Engineer: The target is a bacterial helix-turn-helix transcriptional regulator: MKSNISGCSVEEAMRLLGGRWRLLIASYLIDGPRRFNDLRRDMPGISQRSLTLDLRALEEAGLVKRTVYPTAPVKVEYELTPDGERLKPVVEVMKEFGLWVKGKAPD

The starting design is an 86-residue minibinder: GFSDLSPEEREKAIKALAGFLQIVEEEPYGTVEDFLIILKYYGLTDLAEEFAAYAKSDDNVLEKVADFLGLTIDEIKALVDEYKNQ

The two are predicted to dock like this:
């Protein structure tokens, strides 16, 4: 992912948040930790593979933390890191734009 | 292998296997670190270190766990089922 840097800060952000799902995943983590299947249920069009790859990408970027609790039963949770909390205002602006987009849709 | 563990260690290993199977069923790509965390939780720290040296990547981790313990995946599932029915 290092080969296409233009120097533009929007492009830098999209290197981390690119694709259909990453910002949406972050939006579902704003209110606290979520399990894998909770996230998948909230995004019915996402495959297991896509969710796994995007969570790993967010984790590698330091925006999401994956925690295994080895209790009985075992629990695996994903949550925003302190750096990932920077996504909250980005999500809010994206939601406002999305509402405007919905108002333009034919149906 | 599994047969070389003491009875106490085997009981702990079965609990660890139950936890790891649960991760793999929810997230189809369980990692080496997932199994290590669970093993250490049950006090199987030496076994965890041995597995870490054995497993070198996160591909096919359940198969690697089975091979490392000298069990088949079906045998692991049977041990876990027996444990859950106690």
């Amino acid at each position: 992912m290092k080969s296409n840097i233009s120097g533009c800060s929007v492009e830098e952000a999209m290197r981390l948040l690119g694709g259909r799902w990453r910002l949406l995943i972050a939006s579902y983590l704003i209110d606290g930790p979520r399990r894998f299947n909770d996230l998948r249920r909230d995004m019915p069009g996402i495959s297991q593979r896509s969710l796994t790859l995007d969570l790993r990408a967010l984790e590698e970027a330091g925006l999401v933390k994956r925690t295994v609790y080895p209790t009985a039963p075992v629990k695996v949770e994903y949550e925003l890191t302190p750096d990932g909390e920077r996504l909250k205002p980005v999500v809010e602006v994206m939601k406002e734009f999305g509402l405007w987009v919905k108002g333009k849709a034919p149906d | 292998g599994f047969s070389d563990l003491s009875p106490e260690e085997r009981e702990k290993a079965i609990k660890a296997l139950a936890g790891f199977l649960q991760i793999v069923e929810e997230e189809p790509y369980g990692t080496v670190e997932d199994f290590l965390i669970i093993l250490k939780y049950y006090g199987l720290t030496d076994l965890a270190e041995e597995f870490a040296a054995y497993a070198k990547s996160d591909d096919n981790v359940l198969e690697k766990v089975a091979d490392f313990l000298g069990l088949t995946i079906d045998e692991i599932k049977a041990l876990v089922d027996e444990y859950k029915n106690q």

Where do they meet?

Analyst: The target offers a largely nonpolar strand-and-loop patch at Val68, Pro70, Pro73, Val74 and Val76. Alongside lie Phe36 and Tyr78, charged Arg35, Arg56 and Arg66, and polar Asn37, Gln48 and Thr52. All structures and binding changes here are computed, not measured in a lab.

Engineer: In the binder's second helix, Ile37 rests on target Val68 and Pro70, Ile38 grazes Pro70 and Val74, and Tyr41 covers Pro70. Is I37V+I38V+Y41L predicted to strengthen binding?

Analyst: No, predicted binding gets weaker. Binder Val37 keeps only Val68, Val38 grazes Val74, and Leu41 still meets Pro70. Smaller side chains probably cover this patch less well. Only improvements carry forward, so the starting design remains the parent sequence.

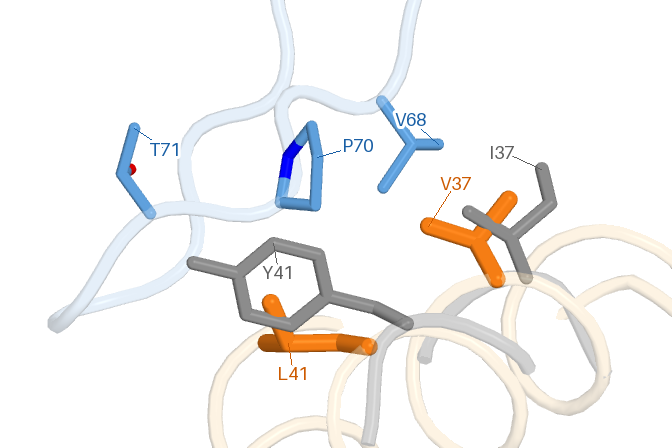
I37V+Y41L near target Val68 and Pro70, with old side chains gray, new ones orange and target residues blue. The close-ups each come from a single predicted structure, whose polar contacts are dashed; the text follows the consensus of the predictions, so the two can differ.

Engineer: Binder Gln22, in the first helix, touches target Pro73 and Val74 and hydrogen-bonds to Val74's backbone. Second-helix Asp34 forms a salt bridge with target Arg66. Is Q22I+D34N+I37V neutral?

Analyst: No, it's predicted to be very detrimental, leaving the binder without a reliable placement. Isoleucine lacks a hydrogen-bonding side chain and asparagine lacks the charge, so either loss could contribute.

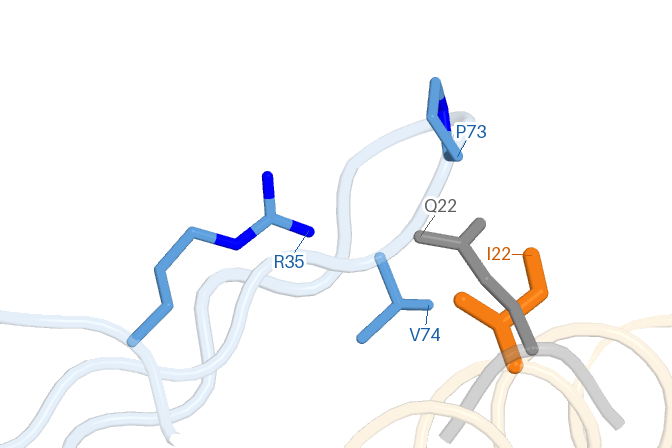
Q22I beside target Pro73 and Val74.

Engineer: Binder Tyr29, in the loop after the first helix, leans on target Thr52, and Tyr41 on Pro70. How would you categorise Y29L+Y41H?

Analyst: Roughly affinity-neutral in the prediction, so it isn't kept. Leu29 contacts target Arg56 and hydrogen-bonds to it through the binder's backbone. His41 stays against Pro70 and bonds to its backbone. The new contacts may simply offset the old.

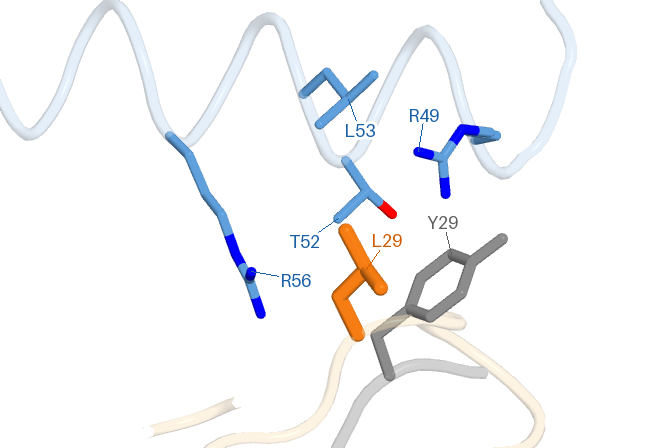
Y29L near target Thr52 and Arg56.

Engineer: In the binder's first helix, Ile23 sits against target Val74 and Val76. Glu27 touches target Phe36 and Tyr78, hydrogen-bonds to Tyr78 and pairs with Arg66. Your verdict on I23R+E27Q+Y41F?

Analyst: Far looser, as modelled, with no trustworthy arrangement. Putting a charge against valines and neutralising Arg66's partner are both plausible causes.

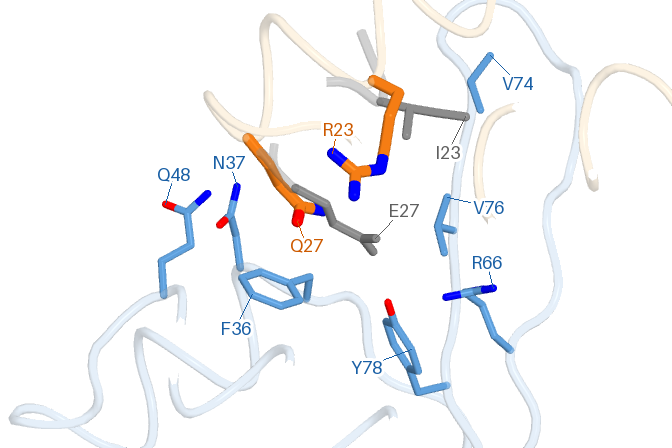
E27Q+I23R with target Arg66, Val74, Val76 and Tyr78.

Engineer: On that helix, binder Gly19 skims target Val74. Glu26 pairs with target Arg35, touches Phe36 and Asn37, and bonds to Asn37's backbone. Should G19I+E26D+I38L strengthen the modelled hold?

Analyst: No, predicted binding gets much weaker, and the docking is uncertain. Isoleucine may crowd the space glycine leaves, or aspartate may fall short, but the replacements can't be separated.

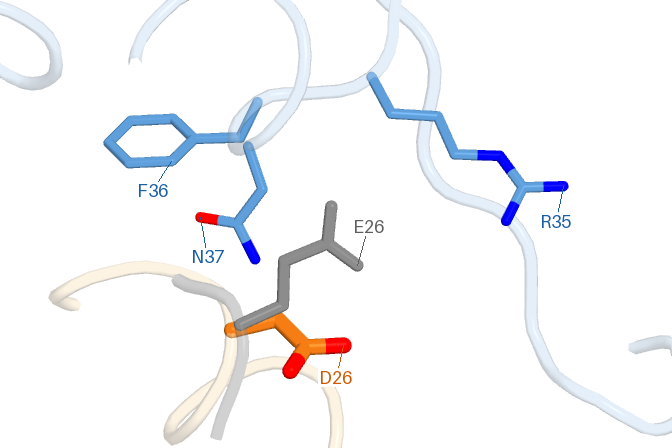
E26D beside target Arg35, Phe36 and Asn37.

Engineer: Q22L+E26H+Y41H changes the binder's partners for target Val74, Arg35 and Pro70. Is that neutral?

Analyst: No, it's computed to be detrimental. Leu22 keeps the packing but loses the hydrogen bond, and His26 loses the salt bridge, only brushing target Phe36 and Asn37. Those losses apparently outweigh His41's bond to Pro70's backbone and binder Ile38's closer contact with Val74.

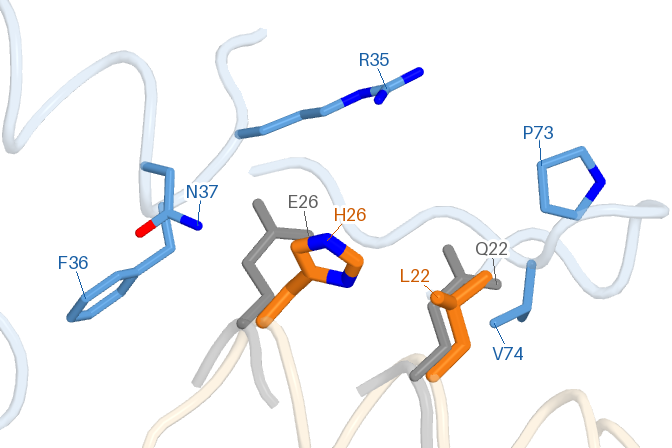
E26H+Q22L near target Arg35, Asn37 and Val74.

Engineer: Binder Glu27 pairs with target Arg66, Tyr29 meets Thr52, and Ile37 covers Val68 and Pro70. Categorise E27D+Y29Q+I37W.

Analyst: Strongly affinity-reducing, by prediction. No dependable complex emerges, so a shortened acid and an oversized tryptophan are only suspects.

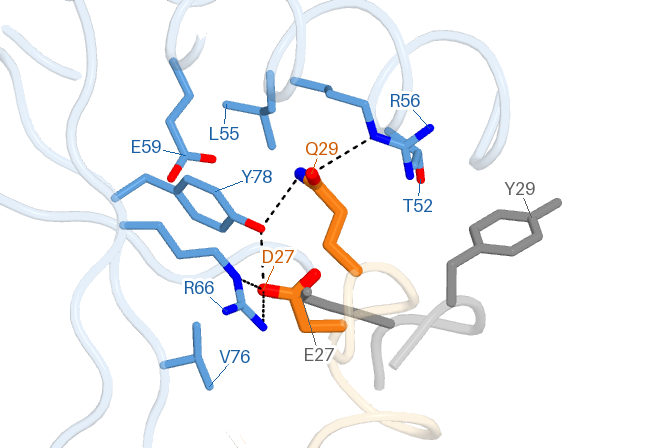
E27D+Y29Q with target Thr52, Arg66 and Tyr78.

Engineer: Binder loop residue Pro28 rests against target Gln48, while Ile38 hardly reaches Pro70 and Val74. Is P28W+I38L predicted tighter, looser or the same?

Analyst: Much tighter in the prediction, and this variant becomes the parent sequence. Trp28 keeps the Gln48 contact and Leu38 settles onto Pro70. Binder Glu27's backbone gains a hydrogen bond to target Thr52, while Glu26 loses its bond to Asn37's backbone. Leucine's shape may fit better, and removing proline may let the backbone adjust, but neither is isolated.

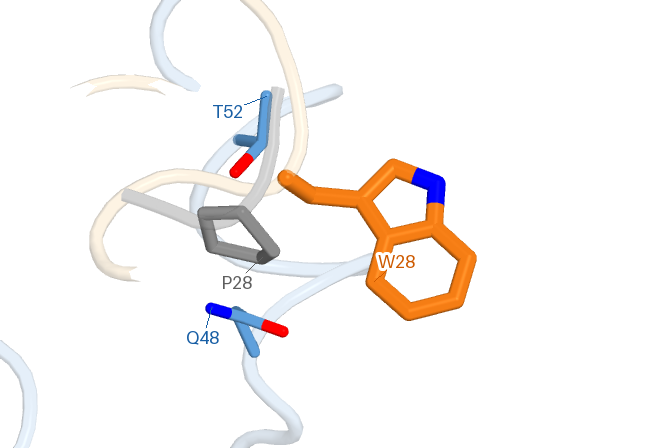
P28W beside target Gln48 and Thr52.

Engineer: Binder Glu26 now bonds to target Asn37 and, through its backbone, Gln48. Ile23 still meets Val74 and Val76, and Tyr29 meets Thr52. Does I23V+E26Y+Y29G strengthen computed binding?

Analyst: No, it's expected to get far weaker, and the binder's position is unresolved. Trimming two packing side chains while enlarging a polar contact may spoil the fit.

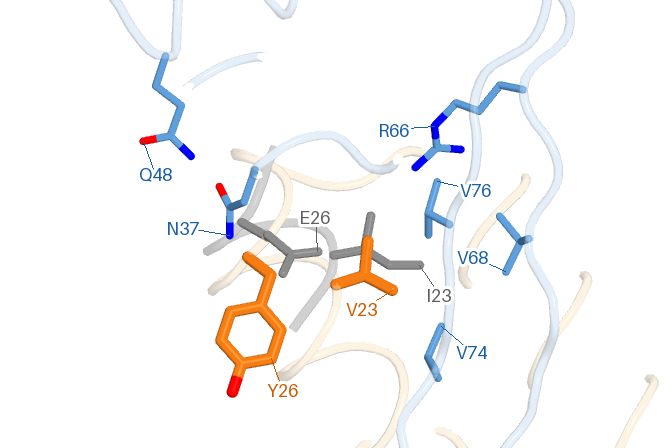
E26Y+I23V near target Asn37, Gln48, Val74 and Val76.

Engineer: Binder Glu25, in the first helix, bonds through its backbone to target Gln48. Is I23T+E25L+E27G, which also changes the partners of the valines and Arg66, neutral?

Analyst: No, it's modelled as highly detrimental, with contacts too uncertain to read. Glycine removes all of Glu27's side-chain interactions, and threonine probably suits the valines poorly.

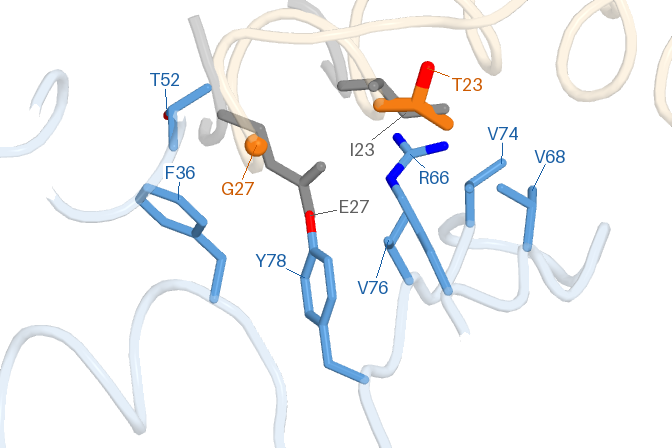
E27G+I23T with target Phe36, Arg66, Val76 and Tyr78.

Engineer: And the category for I23S+E26D+E27K, at the binder positions facing the target's valines, Asn37 and Arg66?

Analyst: Sharply affinity-reducing, as computed, without a credible binding geometry. Lysine would likely repel Arg66, and serine offers little nonpolar surface.

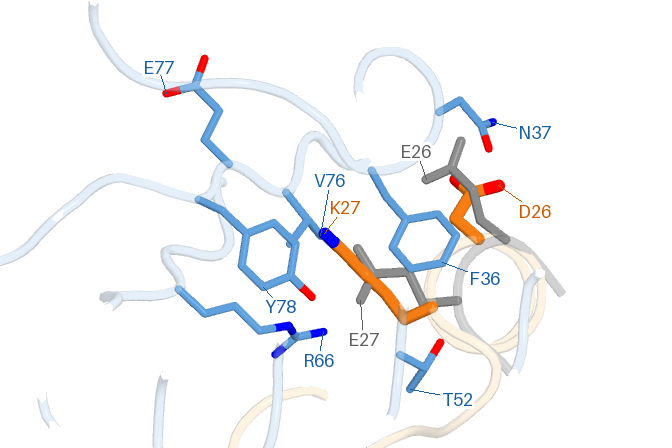
E27K+E26D laid onto the parent sequence's pose, near target Asn37, Arg66 and Tyr78.

Engineer: Binder Gly19 lies just within reach of target Val74, and Asp34 pairs with Arg66. What's the verdict on G19D+D34W?

Analyst: Far looser is the prediction, and no placement is convincing. Tryptophan cannot keep the salt bridge, and Asp19 may press a charge against a nonpolar surface.

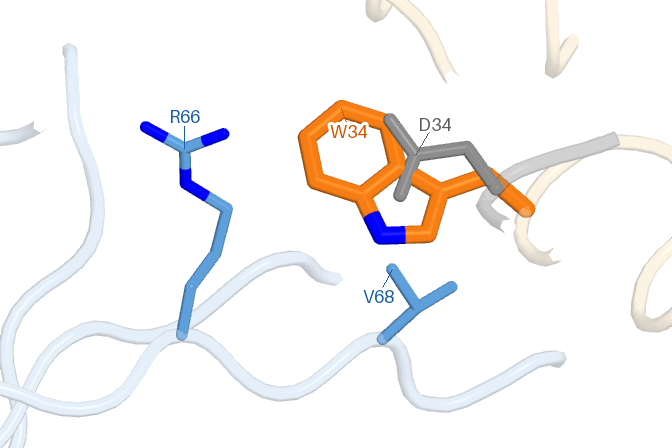
D34W beside target Arg66 and Val68.

Engineer: Binder Glu25 contacts target Gln48, Glu27 pairs with Arg66, and Tyr29 lies against Thr52. Does E25Q+E27R+Y29H improve the predicted hold?

Analyst: No, modelled binding weakens greatly. Gln25 keeps the backbone bond, and His29 just brushes target Arg56. Arg27 still bonds to Thr52 and Tyr78 but sits near target Arg56 and Arg66, so repulsion replacing a salt bridge is the likely problem.

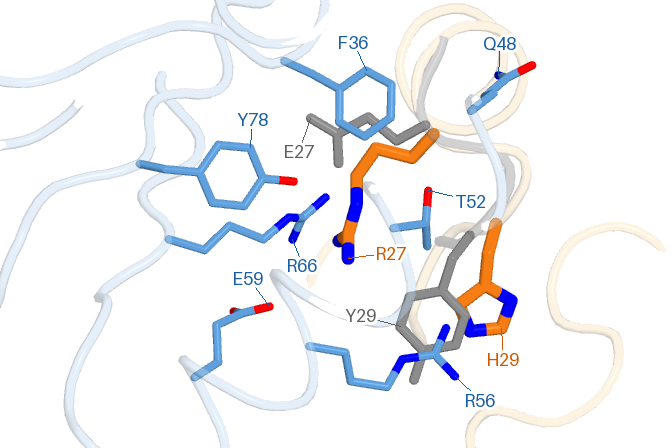
E27R+Y29H near target Arg56, Arg66 and Tyr78.

Engineer: Binder Gln22 bonds to target Val74, Glu25 to Gln48, and Asp34 pairs with Arg66. Is Q22M+E25R+D34V a neutral change?

Analyst: No, it's predicted to be severely detrimental, leaving the complex ill-defined. Methionine and valine cannot reproduce the hydrogen bond and salt bridge, which may explain it.

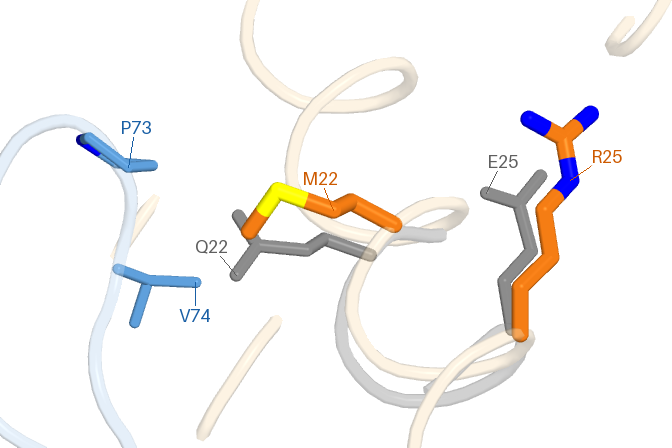
Q22M+E25R with target Pro73 and Val74.

Engineer: Binder Trp28 touches target Gln48. Thr45, in the binder's third helix, and Lys84, in its fifth, have no lasting target contact. Categorise W28G+T45D+K84L.

Analyst: Affinity-enhancing, by prediction, so this becomes the parent sequence. Gly28 scarcely meets Gln48, and Asp45 and Leu84 make no consistent contact. The contacts don't explain the gain, though it suggests tryptophan's bulk is dispensable.

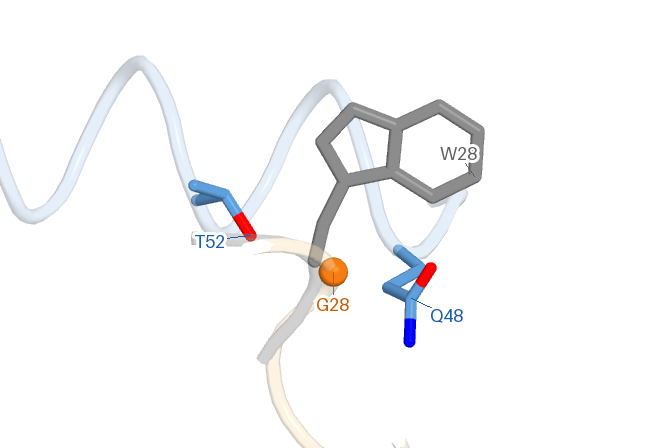
W28G beside target Gln48 and Thr52.

Engineer: Binder Gln22 still bonds to target Val74's backbone, and Ile23 covers Val74 and Val76. Your verdict on Q22I+I23F?

Analyst: Much looser, as predicted. Ile22 touches Val74 without the hydrogen bond, while Phe23 reaches target Val68 as well as both original valines. The added contact may not repay the lost bond, or the ring may fit awkwardly.

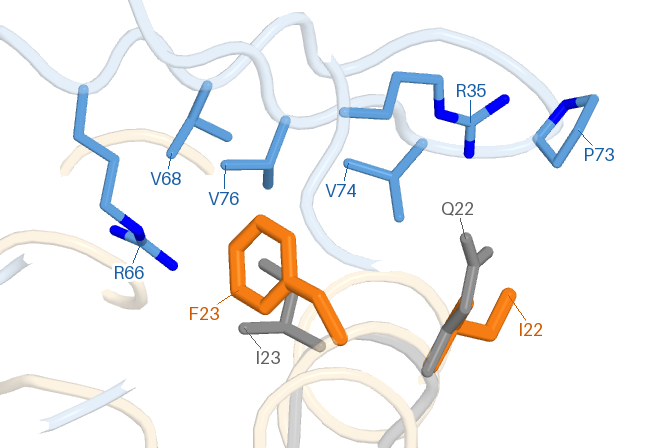
I23F+Q22I against target Val68, Val74 and Val76.

Engineer: I23V+E27D+I37T shortens the binder side chains on target Val74 and Val76, on Arg66 and Tyr78, and on Val68 and Pro70. Is stronger binding expected?

Analyst: No, computed binding gets far weaker. Yet Val23 and Asp27 keep their partners. Thr37 loses Val68, while binder Asp34 gains it and Tyr29 touches and bonds to target Arg66. The contacts don't readily explain so large a drop.

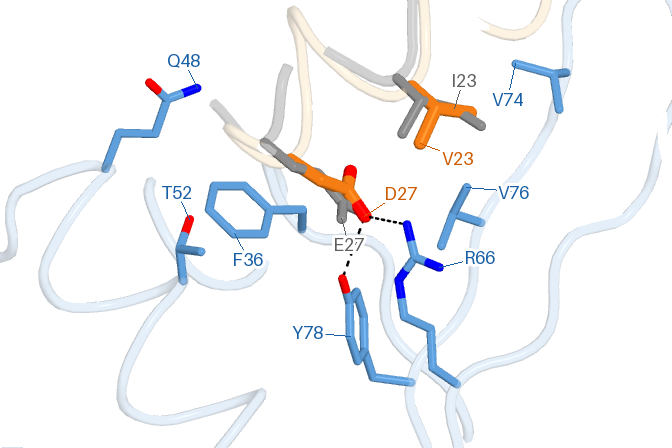
E27D+I23V with target Arg66, Val74, Val76 and Tyr78.

Engineer: Binder Tyr42, in the second helix, skims target Thr71 and Ala72, while Tyr41 covers Pro70 and Ile23 the valines. Is I23T+Y41N+Y42F neutral?

Analyst: No, the prediction is strongly detrimental. Thr23 only grazes target Arg66, Val74 and Val76. Asn41 touches Pro70 and bonds to its backbone, and Phe42 has no stable contact. Lost nonpolar packing at position 23 seems a likely contributor.

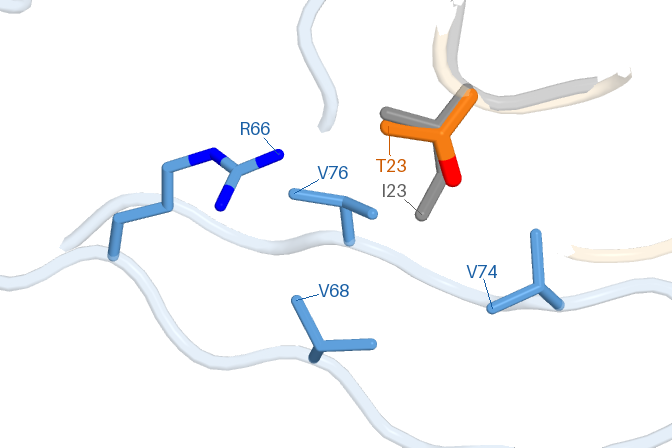
I23T near target Arg66, Val74 and Val76.

Engineer: Binder Glu27 and Asp34 share target Arg66, and Tyr41 rests on Pro70. Which category fits E27W+D34E+Y41N?

Analyst: Heavily affinity-reducing, as modelled, with no reliable docking. Tryptophan removes a salt bridge and may crowd the site, and keeping an acid at position 34 apparently cannot compensate.

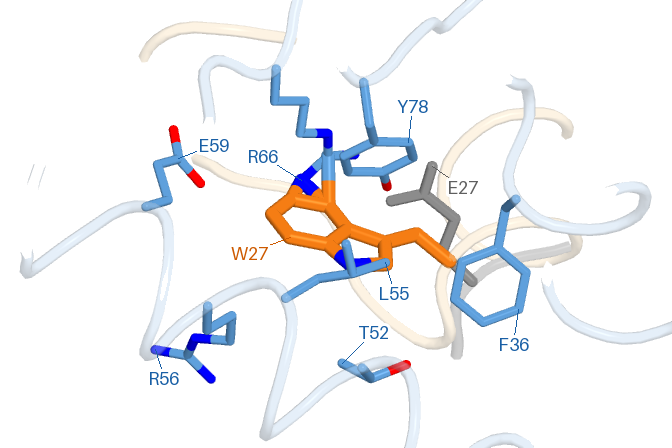
E27W beside target Phe36, Arg66 and Tyr78.

Engineer: Which design comes out best overall?

Analyst: The one carrying P28G+I38L+T45D+K84L relative to the start. It is predicted to bind far better, with a confidently modelled interface: GFSDLSPEEREKAIKALAGFLQIVEEEGYGTVEDFLILLKYYGLDDLAEEFAAYAKSDDNVLEKVADFLGLTIDEIKALVDEYLNQ

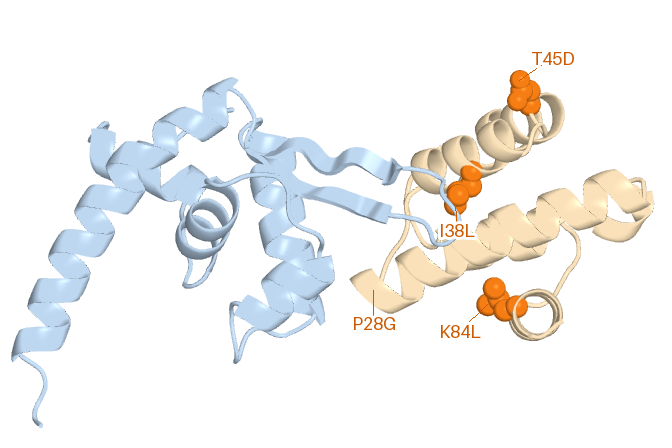
The final complex, with the target pale blue, the binder pale orange and side chains that differ from the start as orange spheres.

Engineer: So what does this target want from a binder?

Analyst: The predictions favor acids around target Arg66: binder Asp34, and Glu27, which also meets Phe36 and hydrogen-bonds to Tyr78. They favor medium-sized nonpolar side chains on the valine and proline patch, with binder Ile23 on Val74 and Val76, Ile37 on Val68 and Pro70, and Leu38 joining Tyr41 on Pro70. Binder Gln22 supplies a hydrogen bond to Val74's backbone, while the backbone of binder residues 25 to 27 bonds to target Gln48 and Thr52.

There seems to be more freedom in the binder's loop. Both improvements change position 28, and Leu29 is tolerated together with His41 in the second helix.

The predictions disfavor variants that shorten, neutralise or reverse the acid at binder position 27, replace Asp34, remove Gln22's amide, change the size or polarity of Ile23 or Ile37, or replace Gly19 or Glu26. Every variant combines replacements, so these preferences are inferences from recurring patterns.